# Side-chain chemistry in a minibinder for a DUF2147 protein

The target is a DUF2147 domain-containing protein from Chitinophagaceae.

Target sequence: MKALLVSFAILTSAIAATAQDAAVGKWWTPKRDGQIEVFKATSGKYFGKLIWGKTPGKKDEKNPDPALRSRDLVGINLFTGFAYDADDKEWVDGKIYDPTSGKTYSCKLWLTDNNKVMNVRGYIGFSLLGRTEKFSRVE

Starting binder sequence: SFEAEVAEITAEFTPAEREAVKRLAAYSRRLIDAEIAAERKELGGGSEAVEKYLAELKAKLMEESEEELKRELAKLQKRKRAAKKAKGGNN

A model of the two together, with the target as the first chain:
């Protein structure tokens, strides 16, 4: 009986840890022209760094800050500051930077298809005014 | 239909809550219309290609907004049911 309870507690803890970190890893952009690596920072927040792009050496030329326009797109954070919401199983209160327009949107994300699809919804003000893009896990 | 799906999800909501949901849905439709009007102004409306693009964009924004509303309402439904179960469990 005690060994069964310890085994159940260990399994339950592993499932919970996996749930909040399920977004961690490498993801294809919707058009498969880039890869983003999602990671958890020491702050406990989640970020997504552009780790590969189809066009080598592409610059952040649309950035609203002129000082940042010469930086390489590869290496920048496109997803910033997401917090895990365990009740709703979502990563919320984040931001997404779109280097094509230079605009930053409020953002939340959730996983579907056995954690193989990441739904990323960028929005302005309220989440009902927004767009959802599907990222695919890099296998 | 979207309206029927919302009515089903919100069947256990109060009348005031259901009315608030209707107002929220109407507000989001107005915001989408404003977004499309702004995009038409930016693109210089009047060409067949521009108007086709805007119609497709509007349809996509509406579809995704409706799915988002249903997702948020399902979360509220879940919370209401959990609260009712907890209250009944304390009896």
């Amino acid at each position: 009986m005690k060994a069964l309870l310890v085994s159940f507690a260990i399994l339950t803890s592993a499932i919970a840890a996996t749930a909040q970190d399920a977004a961690v890893g490498k993801w294809w952009t919707p058009k498969r022209d880039g890869q983003i690596e999602v990671f958890k920072a020491t702050s406990g927040k989640y970020f997504g760094k552009l780790i590969w792009g189809k066009t080598p050496g592409k610059k952040d030329e649309k950035n609203p800050d002129p000082a940042l326009r010469s930086r390489d797109l590869v290496g920048i954070n496109l997803f910033t500051g997401f917090a895990y919401d365990a009740d709703d199983k979502e990563w919320v209160d984040g931001k997404i930077y779109d280097p094509t327009s230079g605009k930053t949107y409020s953002c939340k994300l959730w996983l579907t298809d056995n954690n193989k699809v990441m739904n990323v919804r960028g929005y302005i003000g309220f989440s009902l005014l927004g767009r959802t893009e599907k990222f695919s896990r890099v296998e | 239909s979207f309206e029927a799906e919302v009515a089903e999800i919100t069947a256990e909501f109060t009348p005031a809550e259901r009315e608030a949901v209707k107002r929220l849905a109407a507000y989001s439709r107005r915001l989408i219309d404003a977004e499309i009007a702004a995009e038409r102004k930016e693109l210089g409306g009047g060409s067949e290609a521009v108007e086709k693009y805007l119609a497709e964009l509007k349809a996509k924004l509406m579809e995704e907004s409706e799915e988002e509303l249903k997702r948020e309402l399902a979360k509220l439904q879940k919370r209401k049911r959990a609260a009712k179960k907890a209250k009944g469990g304390n009896n």

All structures and binding outcomes here are computed predictions, not laboratory measurements.

## Acidic side chains facing the target

The first round changes E to Q at position 68, in helix 3 of the binder. E68 forms a salt bridge with target K108, hydrogen bonds to S127, and rests against R121, S127 and L128. By the model, the variant is far less likely to bind, so the starting design remains the incumbent, the best design so far. No reliable bound structure emerges. Glutamine has nearly the shape of glutamate but is neutral, which suggests that the charge matters.

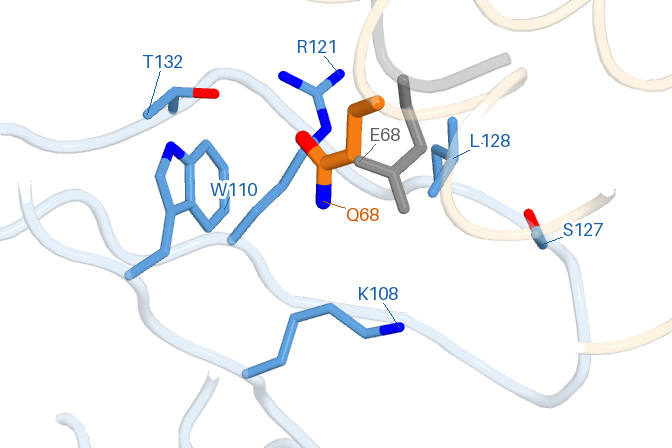
E to Q at position 68, with the old side chain gray, the new one orange, and target residues including K108, R121 and S127 blue. In every panel, a dashed line is a polar contact in that particular model; the discussion ignores those that don't recur across predictions.

Round 2 changes E to R at position 35, in helix 2, where the glutamate only grazes target R131. Binding becomes far less likely in the model, and the mutation is dropped. The binder cannot be placed with confidence, so there are no new contacts to read. Repulsion between the new arginine and target R131 is one plausible cause.

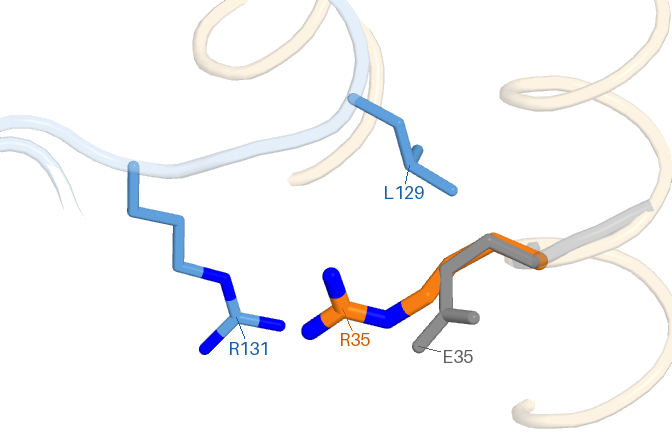
E to R at position 35, overlaid on the earlier design's pose beside target L129 and R131.

Next comes E to D at position 64, in helix 3. E64 lies against target T132, a strand residue, and hydrogen bonds to its backbone. The model finds this variant more likely to bind, and it becomes the incumbent. D64 keeps both interactions and also meets target R131. Being one carbon shorter, aspartate may hold its carboxylate against the strand with less freedom of movement to give up.

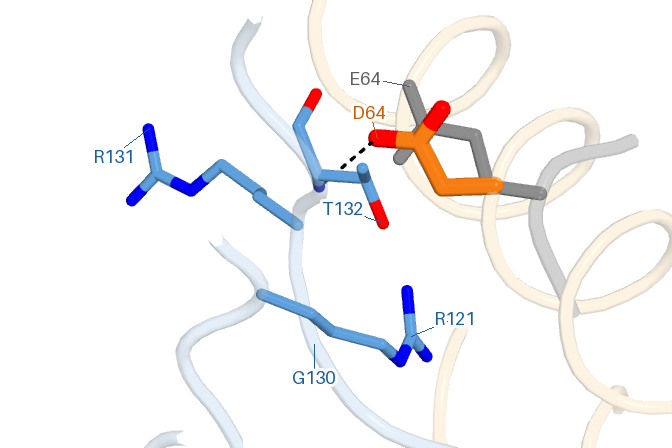
E to D at position 64, with target R121, G130, R131 and T132.

## Helix 2 and the target's nonpolar loop

Round 4 changes S to V at position 28, where the serine sits against target L128. Predicted binding is more likely, and V28 is carried forward alongside D64. Valine touches both F126 and L128 of the target, while binder L31 picks up a contact with target L129. A nonpolar side chain probably suits this oily loop better than a hydroxyl does.

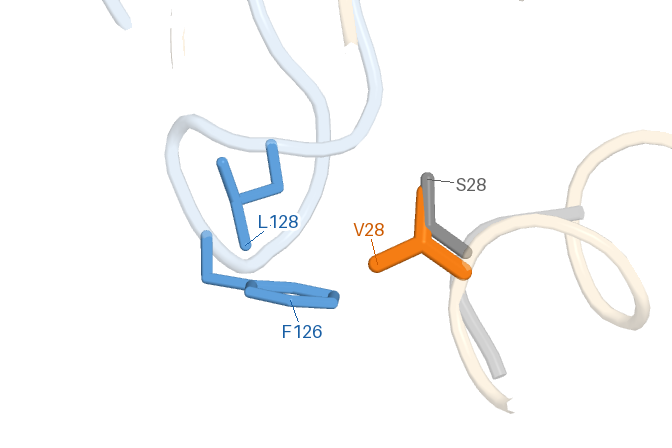
S to V at position 28, beside target F126 and L128.

Round 5 changes E to M at position 35. In the incumbent, E35 just brushes target L129. This design is more likely to bind, by the model, so M35 joins V28 and D64 in the incumbent. Methionine settles against target L129. Since glutamate and arginine are also long and flexible, its advantage seems to lie in offering the leucine an uncharged, hydrophobic partner.

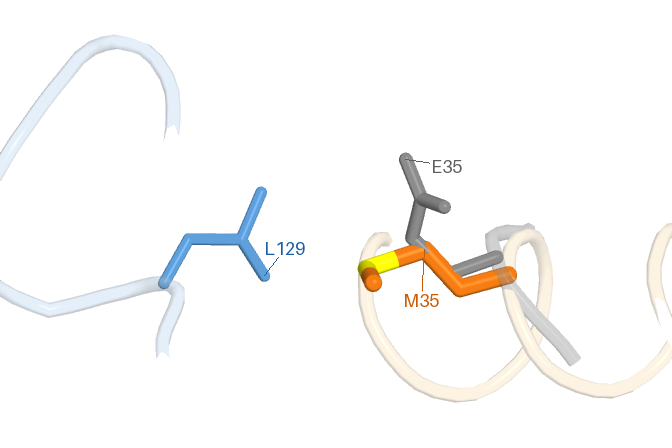
E to M at position 35, next to target L129.

## Along helix 3

Round 6 changes A to E at position 49, which has no lasting contact with the target. The model rates the variant less likely to bind, and alanine stays. E49 makes no steady contact either, but binder K60 loses a hydrogen bond to the backbone of target T132, and binder D64 stops packing against that threonine. The contacts do not explain how this distant mutation acts.

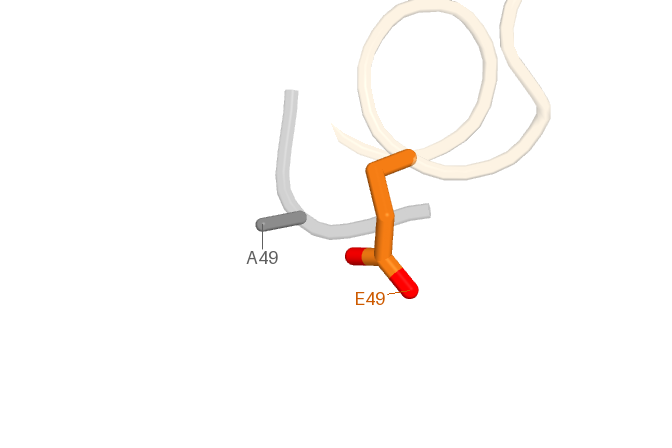
A to E at position 49, with no target residue near enough to draw.

Round 7 applies E to Q at position 68 to the current incumbent. Here E68 forms salt bridges with both K108 and R121 of the target, besides its contacts with S127 and L128. The result is far less likely to bind, by the model, and is set aside. Q68 hydrogen bonds to target R121 and still touches R121 and L128, but both salt bridges and the S127 bond disappear. Binder K60, L61 and D64 also lose contacts with target R131 or T132. A neutral amide apparently cannot replace a carboxylate between two positive groups.

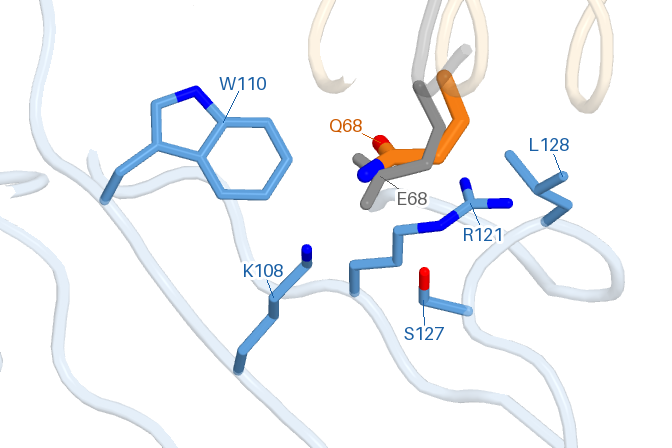
E to Q at position 68, among target K108, R121, S127 and L128.

In round 8 the mutation is S to M at position 65, whose serine hydrogen bonds to the backbone of target L128. Modelled binding becomes less likely, so S65 is retained. Methionine leans on that leucine without the hydrogen bond. Binder L57 gains contact with target R131, while binder D64 loses its packing against target T132. The added nonpolar contact probably fails to repay the loss of a well-placed hydroxyl.

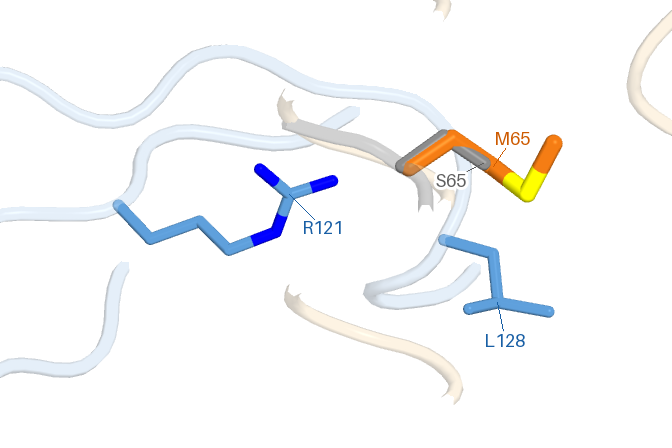
S to M at position 65, with target R121 and L128.

Round 9 changes L to R at position 69, where the leucine nestles against target L128. The variant is predicted to be less likely to bind and is not kept. Arginine hardly reaches that residue, and the K60 hydrogen bond and D64 packing at target T132 are lost. The likely cost is breaking up a hydrophobic pair with a side chain that prefers water.

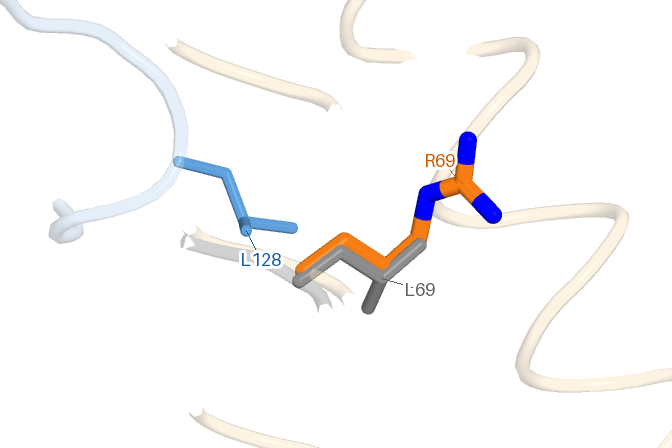
L to R at position 69, beside target L128.

## The charged patch around target K108

Round 10 changes E to Q at position 72. E72 forms a salt bridge with target K108 but also lies near the like charge of target E90. By the model, binding is far less likely, and the incumbent stands. Q72 hydrogen bonds to target S127, while binder E68 loses its own bond to that serine and the same two T132 contacts lapse. The salt bridge appears to be worth more than any relief from repulsion.

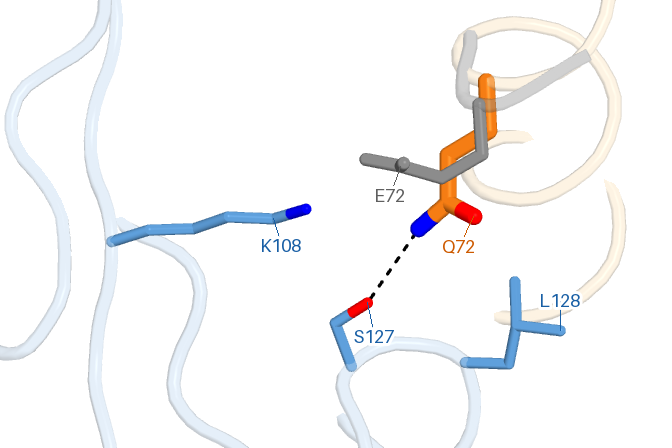
E to Q at position 72, with target K108, S127 and L128.

Round 11 changes E to R at position 68, replacing the glutamate that bridges target K108 and R121. The model judges this variant far less likely to bind, and it is discarded. No dependable pose is found. A positive side chain between two positive target residues presumably turns attraction into repulsion.

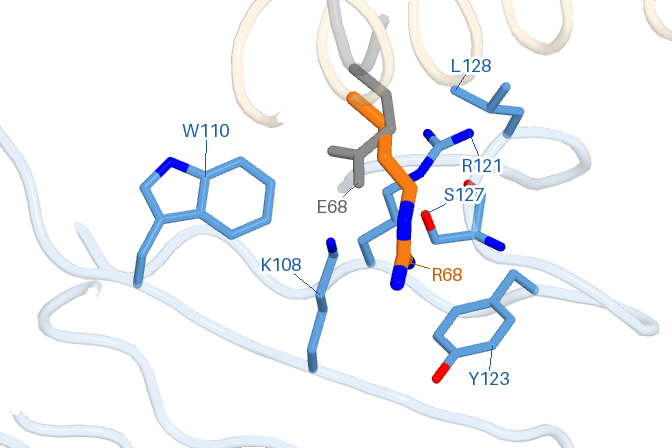
E to R at position 68, overlaid on the earlier design's pose near target K108, R121 and S127.

Round 12 changes R to F at position 71. R71 forms a salt bridge with target E90 and lies against W110, close to the positive charge of K108. Binding is far less likely according to the model, so arginine stays. Phenylalanine touches target E90 and W110 but cannot form the salt bridge, and the two T132 contacts drop out again. Aromatic packing seems a poor substitute for the charge pair.

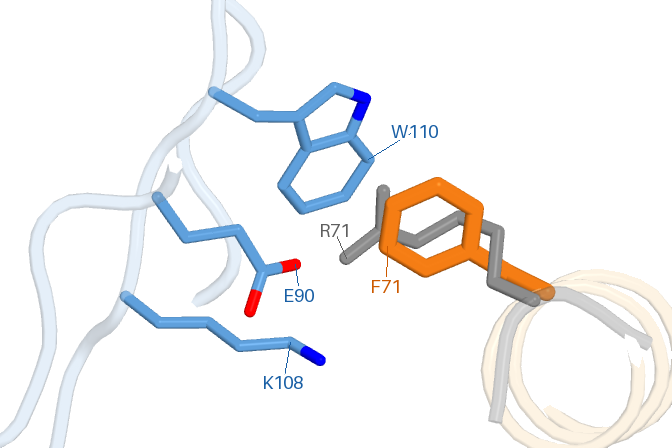
R to F at position 71, with target E90, K108 and W110.

Round 13 changes E to D at position 68, shortening the side chain that contacts target K108, R121, S127 and L128. This variant is less likely to bind, by the model, and E68 remains, although the setback is smaller than with glutamine or arginine. D68 keeps all of glutamate's contacts and adds a hydrogen bond to the backbone of target L128, so the contacts alone do not explain the decline. Charge seems to come first here, with glutamate's reach perhaps allowing a more relaxed geometry.

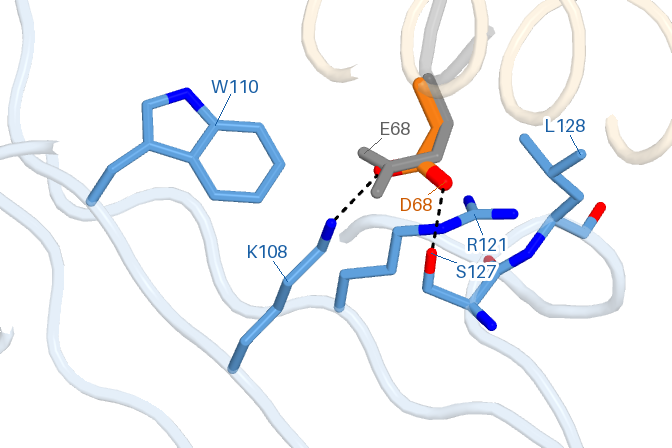
E to D at position 68, among target K108, R121, S127 and L128.

## Beside target F126, R131 and D88

Round 14 changes Y to L at position 27, in helix 2, where the tyrosine only skims target F126. The model finds the variant about as likely to bind as the incumbent, which stays in place. Leucine makes no consistent target contact, suggesting that the tyrosine's light touch contributes little.

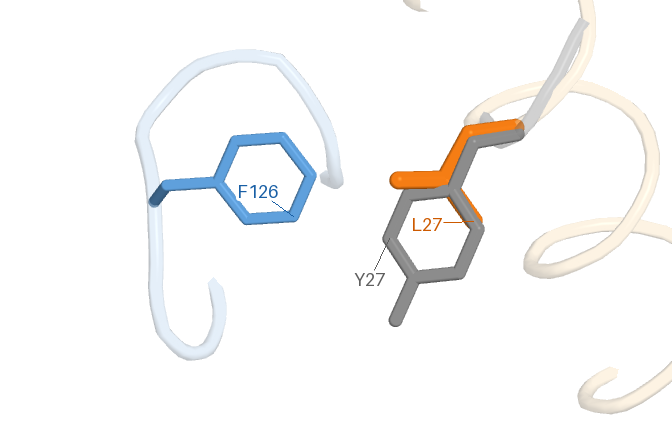
Y to L at position 27, near target F126.

Round 15 changes L to V at position 61, a helix 3 residue resting on target R131. The predicted likelihood of binding barely moves, and leucine is kept. Valine still touches that arginine. Binder D64 and S65 gain hydrogen bonds with target R121, while binder M35 loses its contact with target L129, so gains and losses may cancel.

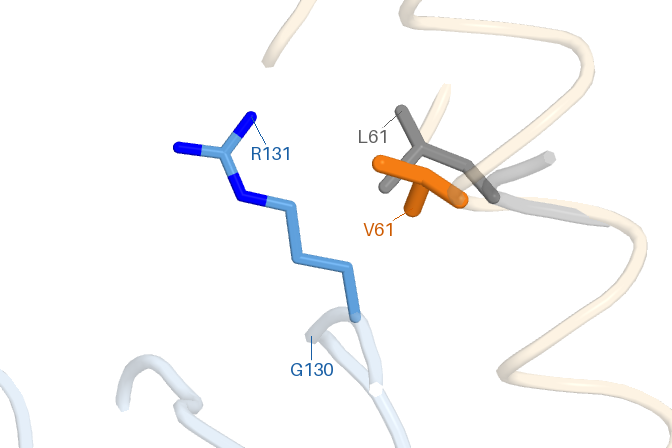
L to V at position 61, beside target G130 and R131.

Round 16 changes R to H at position 79, farther along helix 3. R79 forms a salt bridge with target D88 in the starting design but scarcely meets it in the incumbent. By the model, binding is about equally likely, and the mutation is not adopted. Histidine hydrogen bonds to target D88, and binder K78 bonds to the backbone of target D87. Such peripheral bonds may add little because water competes for them.

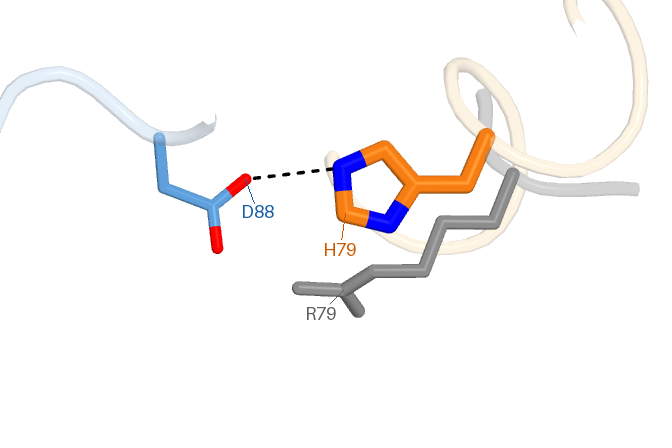
R to H at position 79, with target D88.

## The interface as a whole

The best design overall is the incumbent from round 5, combining S to V at position 28, E to M at position 35 and E to D at position 64. By the model, it is far more likely to bind than the start, and its interface is predicted with confidence.

Final binder sequence: SFEAEVAEITAEFTPAEREAVKRLAAYVRRLIDAMIAAERKELGGGSEAVEKYLAELKAKLMEDSEEELKRELAKLQKRKRAAKKAKGGNN

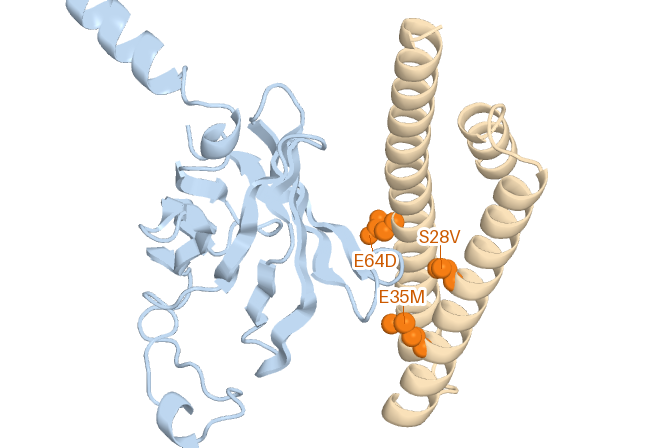
The final complex, with the target pale blue, the binder pale orange, and side chains that differ from the start as orange spheres.

The predictions favor nonpolar side chains against the target loop bearing F126, L128 and L129. Binder V28, M35 and L69 each fare better there than the polar or charged alternatives tried, and L24 and L31, never varied, complete the surface. Where the target offers its backbone, short polar side chains are preferred: binder S65 at target L128, and binder D64 at target T132.

At the charged patch, the model favors complementary charges: binder E68 for target K108 and R121, binder E72 for target K108, and binder R71 for target E90. Binder positions 27, 61 and 79 each tolerate the one substitution tried. The predictions argue most strongly against removing the charge at 68, 71 or 72 and against arginine at 35 or 68. They also disfavor aspartate at 68, methionine at 65, arginine at 69 and glutamate at 49.